# Side-chain swaps in a minibinder against Eggerthella lenta fucose isomerase

The target was fucose isomerase from Eggerthella lenta, possibly a single domain of it.

Target sequence: MLLGIPGILSGDLLKVLSDMGHGDEVAIVDANFPAERRARRLVRDMGSSSVDMLAAVLGVMPLDHLGGAPARLMAVAEGDDCPEPTVWGLYSRCLDAAGCREEQFEMLDRDAFYEAAEGAYAVVQTGETALYGNIILRKGVVRR

Starting binder: DDDEEAYLADLYDRLDRFYRRLRRRYRRLRYEAYEDGDYIYLLIYYGPGRYYYQRGERRYRRFLRRLFRRHGIYLRR

Folding the sequences together gives this model.
Amino acid sequence: MLLGIPGILSGDLLKVLSDMGHGDEVAIVDANFPAERRARRLVRDMGSSSVDMLAAVLGVMPLDHLGGAPARLMAVAEGDDCPEPTVWGLYSRCLDAAGCREEQFEMLDRDAFYEAAEGAYAVVQTGETALYGNIILRKGVVRR
Amino acid sequence: DDDEEAYLADLYDRLDRFYRRLRRRYRRLRYEAYEDGDYIYLLIYYGPGRYYYQRGERRYRRFLRRLFRRHGIYLRR
Repeated sequence: MLLGIPGILSGDLLKVLSDMGHGDEVAIVDANFPAERRARRLVRDMGSSSVDMLAAVLGVMPLDHLGGAPARLMAVAEGDDCPEPTVWGLYSRCLDAAGCREEQFEMLDRDAFYEAAEGAYAVVQTGETALYGNIILRKGVVRR
Repeated sequence: DDDEEAYLADLYDRLDRFYRRLRRRYRRLRYEAYEDGDYIYLLIYYGPGRYYYQRGERRYRRFLRRLFRRHGIYLRR
């Protein structure tokens, strides 16, 4: 346990987040995501929700605002009349708390999202069970 | 207040550059801009099932509308 660091952030995950460069991405994914097959680097925390993990990561990792879309989500499939996933509202609040008040997301179809996650520096697999409970973040510049 | 003015100026610059970048990258963009509750939403479609989703506080409506108009984006009811 470190002062000023959320306890959910393991040493392995802290190393990953520290080693990421400006513009590198990390994917926070649900329990069913095929992370073992797709991840370049994999950190698992099956006891955490995606929202709690997102909040913790945003507590230590800045977002890249230059593109205007610091986060990517998986779009609800075309032709599905399903309401907006409730987890997206929770993600928006995490981004608000981190100073990203305009909540800019890039929505990708399923295949594009999987491709983006495969290209990410790392994947953090959580115990999230909500539908569409996945988010990719782009690291910004650490400023002091 | 000075903090809010600085925030909005920075936001304007970031979003303006972003919208210009999108127009250079994609030949056709489709916009949906609307108010709902306490927020103003902007969806920018650049392909099937692919879009950017942005939301701003309604209290910044005048600012957002000015920015949108600069980019040919019209806010709907």

All the structures and binding outcomes here were computed, and none was measured.

## Step 1: Y53->V and Q54->Y

Together, Y53->V and Q54->Y in the binder's third strand ranked far higher than the starting design. V53 kept the tyrosine's backbone hydrogen bond to target F105 and its contact with F105 and M107. Y54 gave up a hydrogen bond to target Q104 but lay against both E103 and Q104, while binder R14 gained a salt bridge to E103. The broader ring may have covered the target strand better, though neither swap was isolated. This design became the parent sequence.

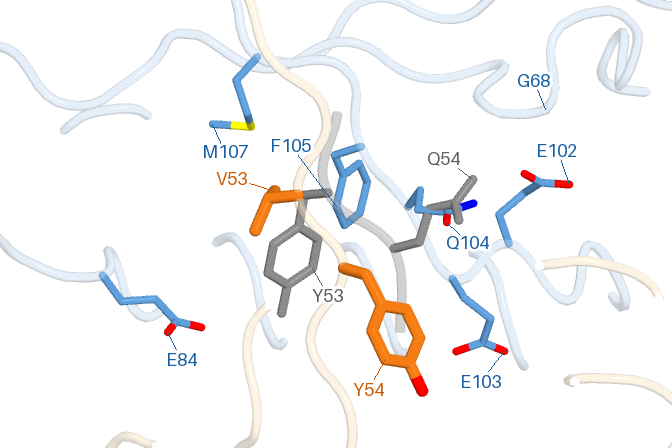
Y53->V and Q54->Y near target E103, Q104, F105 and M107, with old side chains gray, new ones orange and target residues blue. In every panel, a dashed line is a polar contact in that particular model; the text follows the consensus of the predictions, so the two can differ.

## Step 2: L11->Y

L11->Y, in the binder's first helix, scored about level with the parent sequence. The leucine had touched target E103, whereas the tyrosine met E102 in a shifted binding position. New salt bridges, including binder R50 to target D109, may have been offset by contacts lost at binder F18 and Y51. L11 stayed.

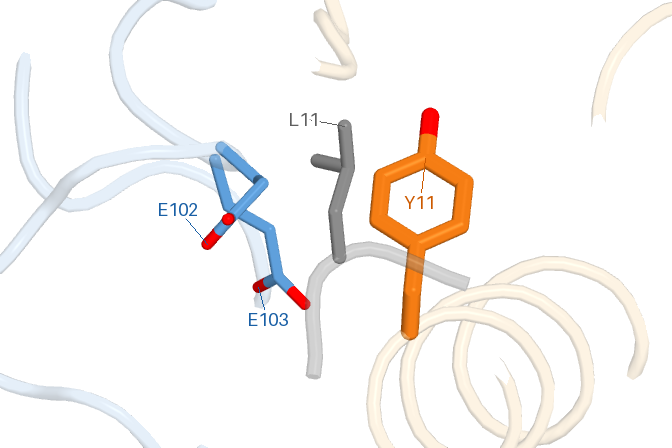
L11->Y beside target E102 and E103.

## Step 3: G49->M

The predicted effect of G49->M was strongly negative. The glycine, in the loop before the binder's third strand, had made a backbone hydrogen bond with target D109. With methionine, the binder could not be placed reliably. The turn may need a backbone shape that methionine adopts poorly, and the swap was dropped.

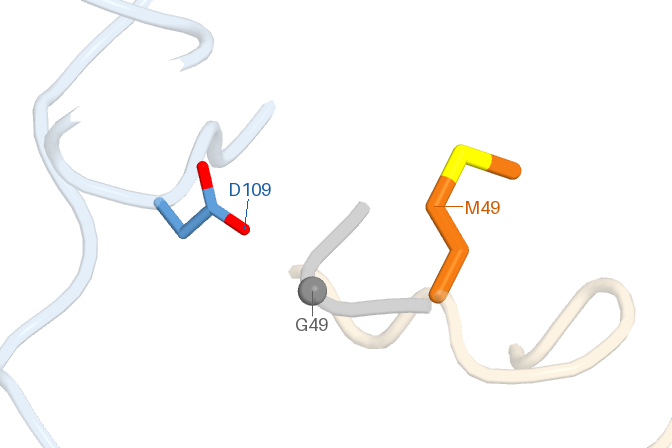
G49->M near target D109, with the variant overlaid on the parent's pose.

## Step 4: R14->V

R14->V ranked far lower than the parent sequence and was discarded. From the binder's first helix, the arginine had formed a salt bridge with target E103. Valine has neither the charge nor the reach for that, which may explain why no dependable complex emerged.

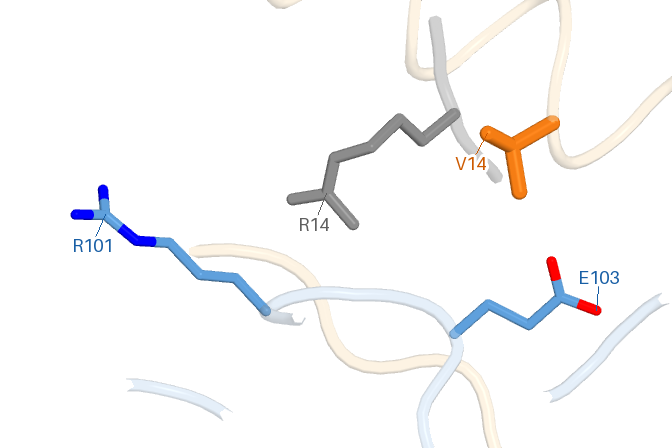
R14->V with target R101 and E103.

## Step 5: Y51->N

Y51->N was predicted to impair binding severely. This third-strand tyrosine had rested against target A75 and M107 and paired with the M107 backbone, and without it the binder's placement became uncertain. Small, polar asparagine probably covered that nonpolar patch poorly, and it also favors strands less. Y51 was retained.

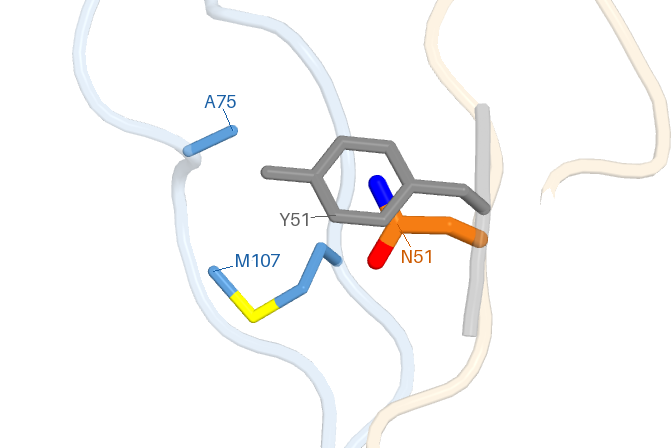
Y51->N next to target A75 and M107.

## Step 6: Y52->A

With Y52->A, the design scored far below the parent sequence. The ring, also on the third strand, had touched target A69 and E106. A methyl group could hardly span that loop and strand, a plausible reason why no convincing binding mode remained. The tyrosine stayed.

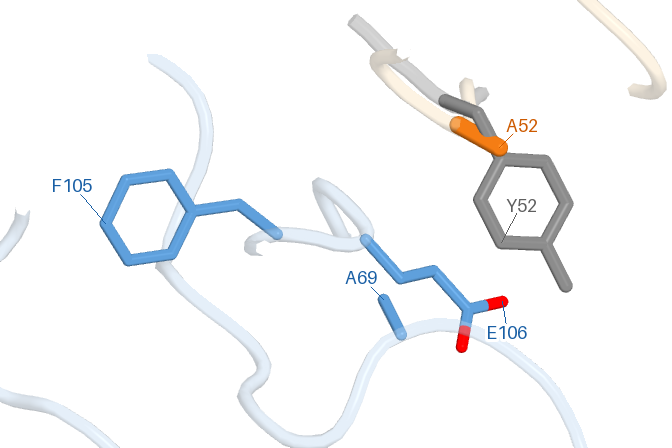
Y52->A among target A69, F105 and E106.

## Step 7: F18->I

F18->I, in the first helix, was predicted to weaken binding greatly and was rejected. The phenylalanine had lain over target G67, G68 and Q104, while isoleucine touched E103 instead and the binder moved. Glycines leave their backbone exposed, which likely suited a flat ring better than a branched side chain.

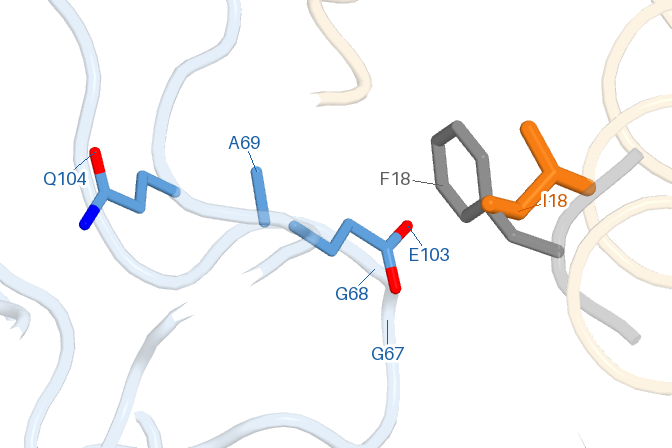
F18->I by target G67, G68, E103 and Q104.

## Step 8: Y46->S

Y46->S, on the binder's second strand, had a large negative predicted effect. The tyrosine had leaned against target E106 and hydrogen-bonded to it, and the serine variant gave no trustworthy complex. Serine kept a hydroxyl but presumably held it too far away. Y46 remained.

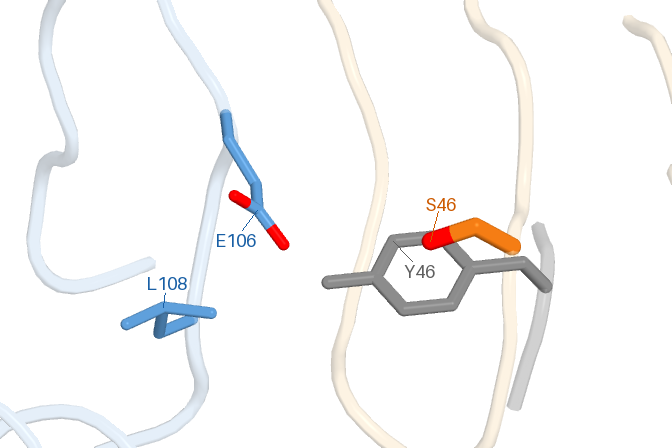
Y46->S near target E106 and L108.

## Step 9: R27->P

R27->P ranked higher and became the parent sequence. Neither residue at this binder loop position touched the target consistently. Elsewhere, binder Y7 and L11 engaged target E102 and binder Y52 reached Q104, while several contacts with E103 disappeared. Proline might have stiffened the loop, but the contacts did not explain the gain.

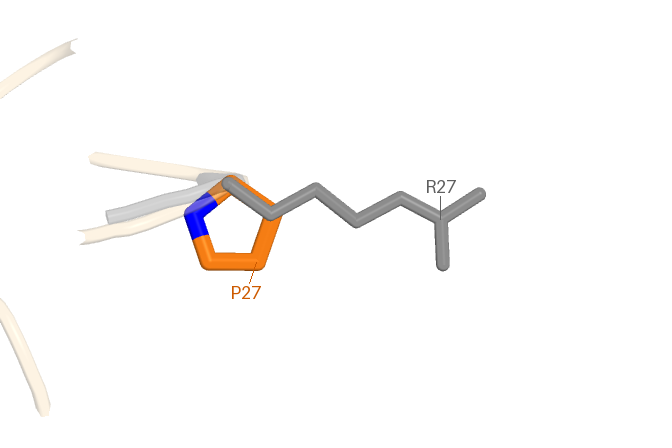
R27->P, with no target residue close enough to draw.

## Step 10: V53->Y

Restoring tyrosine with V53->Y scored below the parent sequence. The backbone bond to target F105 and the contact with M107 survived, but the side chain no longer sat against F105. Binder L11 and Y52 also lost contacts. The ring seemed to fit less well in this setting, so valine stayed.

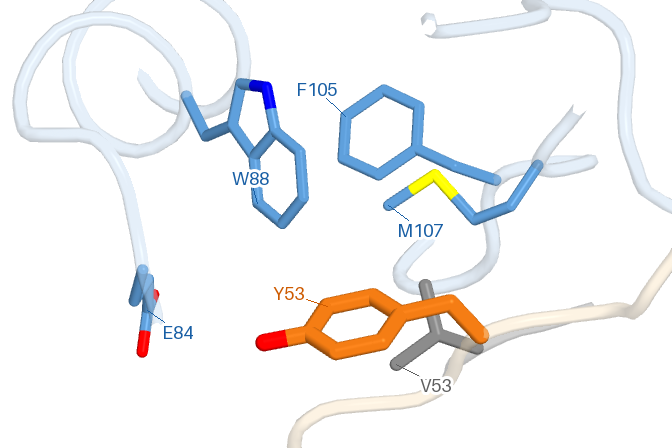
V53->Y with target W88, F105 and M107.

## Step 11: L11->Y

On the parent sequence containing P27, L11->Y left predicted binding essentially unchanged. Both side chains touched target E102. Binder R14 and R50 gained salt bridges, while binder Y7, F18 and Y51 lost contacts. The position apparently tolerated a ring without profiting from it, and leucine was kept.

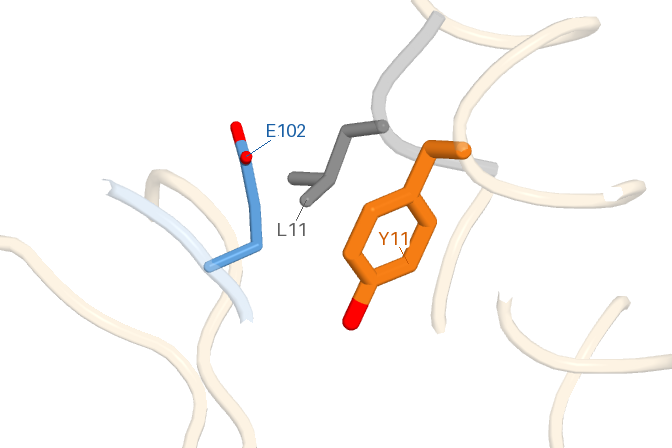
L11->Y against target E102.

## Step 12: Y7->F

Y7->F ranked lower and was not kept. The first-helix tyrosine had touched and hydrogen-bonded to target R101 and E102, whereas phenylalanine merely rested on R101. Since the two differ only by a hydroxyl, that group probably helped anchor the helix to this charged loop.

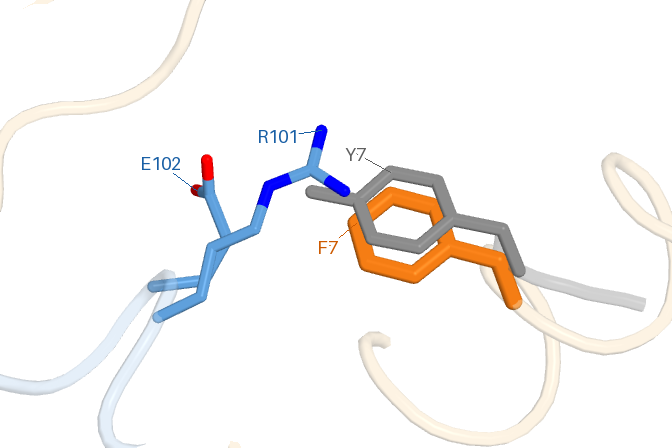
Y7->F beside target R101 and E102.

## Step 13: Y54->T

Y54->T was predicted to impair binding markedly. The tyrosine had contacted target E102 and Q104, with a hydrogen bond to E102. Threonine touched E103 and Q104 but lacked that bond, and binder F18 lost target G67. Although threonine suits strands, it probably lacked the ring's reach and surface. Y54 stayed.

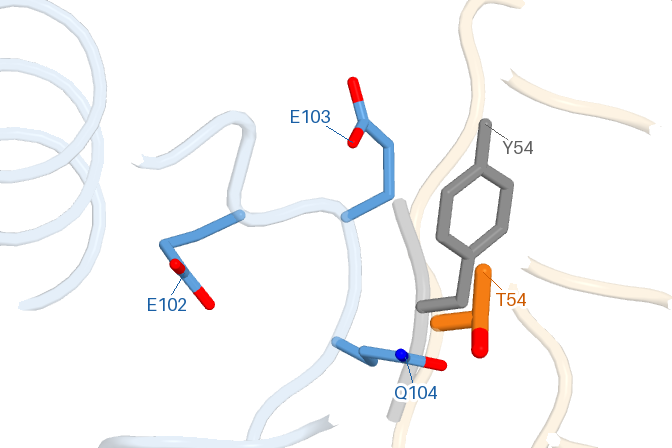
Y54->T near target E102, E103 and Q104.

## Step 14: G49->N

G49->N was predicted to strengthen binding and was carried forward. Asparagine preserved the backbone bond to target D109 and added a hydrogen bond to the backbone of target V76. Binder R50 and R55 formed salt bridges with target D109 and D96, respectively. Like glycine, asparagine readily adopts turn shapes that are awkward for methionine, so it may have kept the loop intact while adding a polar anchor.

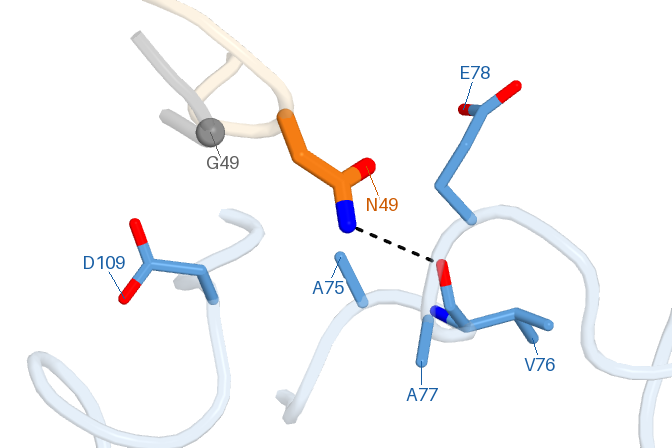
G49->N between target V76 and D109.

## Step 15: V53->Y

With N49 in place, V53->Y scored above the parent sequence and replaced it. Both residues paired with the target F105 backbone, but valine's side chain touched only M107, while the ring lay against E103 and F105. Binder R14 also reached target H65. This reversed the outcome of step 10, suggesting that N49 had changed how the strand presented position 53.

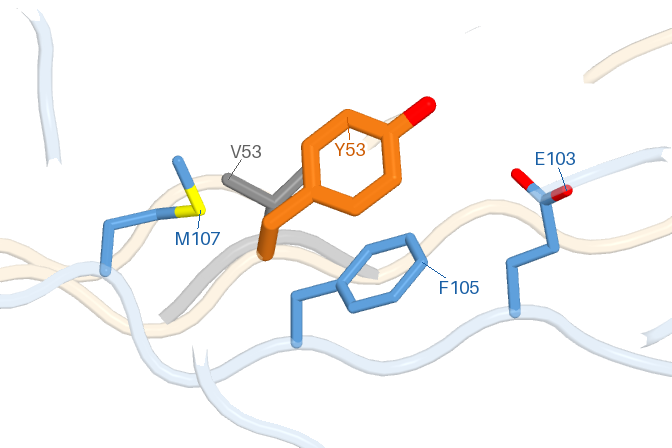
V53->Y with target E103, F105 and M107.

## Step 16: Y53->M and Y60->Q

The pair Y53->M and Y60->Q ranked far lower and was discarded. M53 kept its backbone bond and contact with target F105 but traded E103 for M107. In the loop after the binder's third strand, Y60 had hydrogen-bonded to target R101, which Q60 only grazed. Binder Y52 also lost its hydrogen bond to target E106. Either swap, or both, could have been responsible.

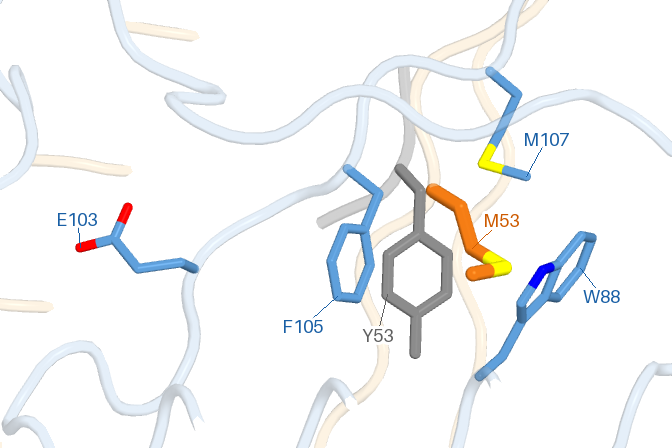
Y53->M near target E103, F105 and M107.

## Step 17: P48->R

For P48->R, the predicted effect was sharply negative, with no reliable placement of the binder. The proline had only brushed target D109, so lost contact hardly explained it. Proline may instead have shaped the turn carrying N49, a role arginine could not fill despite the acidic target residues nearby. P48 stayed.

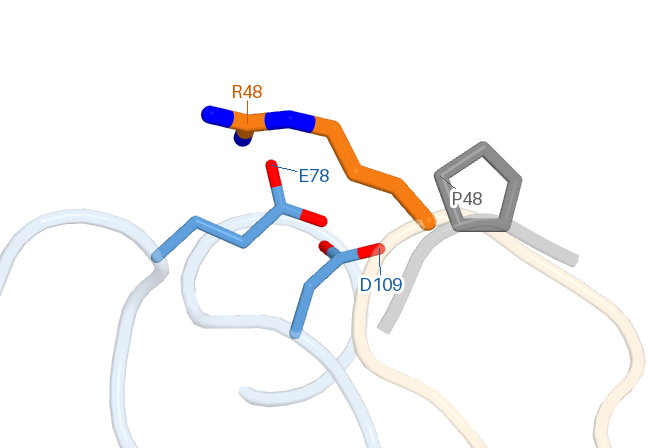
P48->R near target E78 and D109, overlaid on the parent's pose.

## Step 18: N49->H and R55->T

Combining N49->H with R55->T scored far below the parent sequence, and neither was kept. N49 had bonded to the backbones of target V76 and D109. R55, on the third strand, had made a backbone bond and a salt bridge with target E103. The variant had no credible docked arrangement, perhaps because both ends of the strand pairing were disturbed, though the two effects could not be separated.

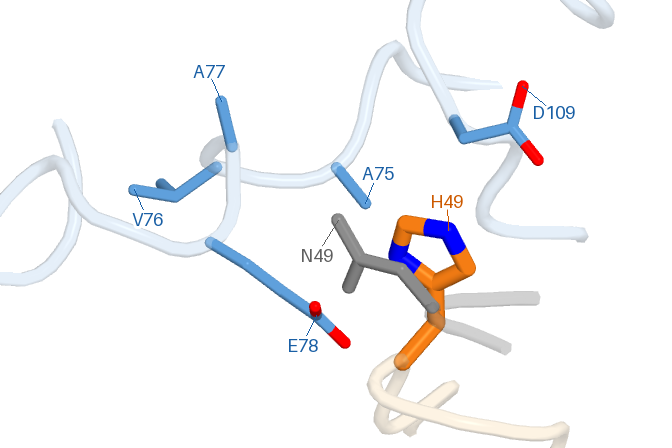
N49->H near target V76 and D109, overlaid on the parent's pose.

## What the predictions favored

The best design came from step 15. It carried R27->P, G49->N and Q54->Y, ranked far higher than the start and had a confidently predicted interface.

Final binder: DDDEEAYLADLYDRLDRFYRRLRRRYPRLRYEAYEDGDYIYLLIYYGPNRYYYYRGERRYRRFLRRLFRRHGIYLRR

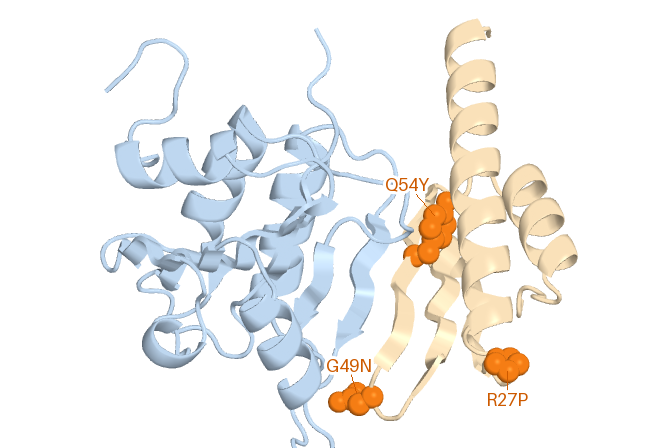
The whole final complex, with the target pale blue, the binder pale orange and side chains that differ from the start as orange spheres.

The predictions favored a binder strand paired along the target from E103 to D109, with backbone bonds from N49, Y51, Y53 and R55. Tyrosines at binder positions 46, 51, 52 and 54 supplied broad surfaces and, in places, hydrogen bonds. The choice between valine and tyrosine at 53 depended on the surrounding sequence. The turn did best with proline at 48 and asparagine at 49, and a distant loop with proline at 27.

On the binder's first helix, the models preferred a tyrosine at 7 for target R101 and E102, an arginine at 14 for E102 or E103, and a flat ring at 18 over G67 and G68. Position 11 accepted leucine or tyrosine. Binder R50 and R55 met target D109 and E103 with opposite charge, and binder Y60 bonded to target R101, though none was changed on its own.

The predictions argued against shrinking the aromatics at 46, 51, 52 and 54, removing the Y7 hydroxyl or the R14 charge, replacing F18 with isoleucine, and putting arginine at 48 or methionine at 49.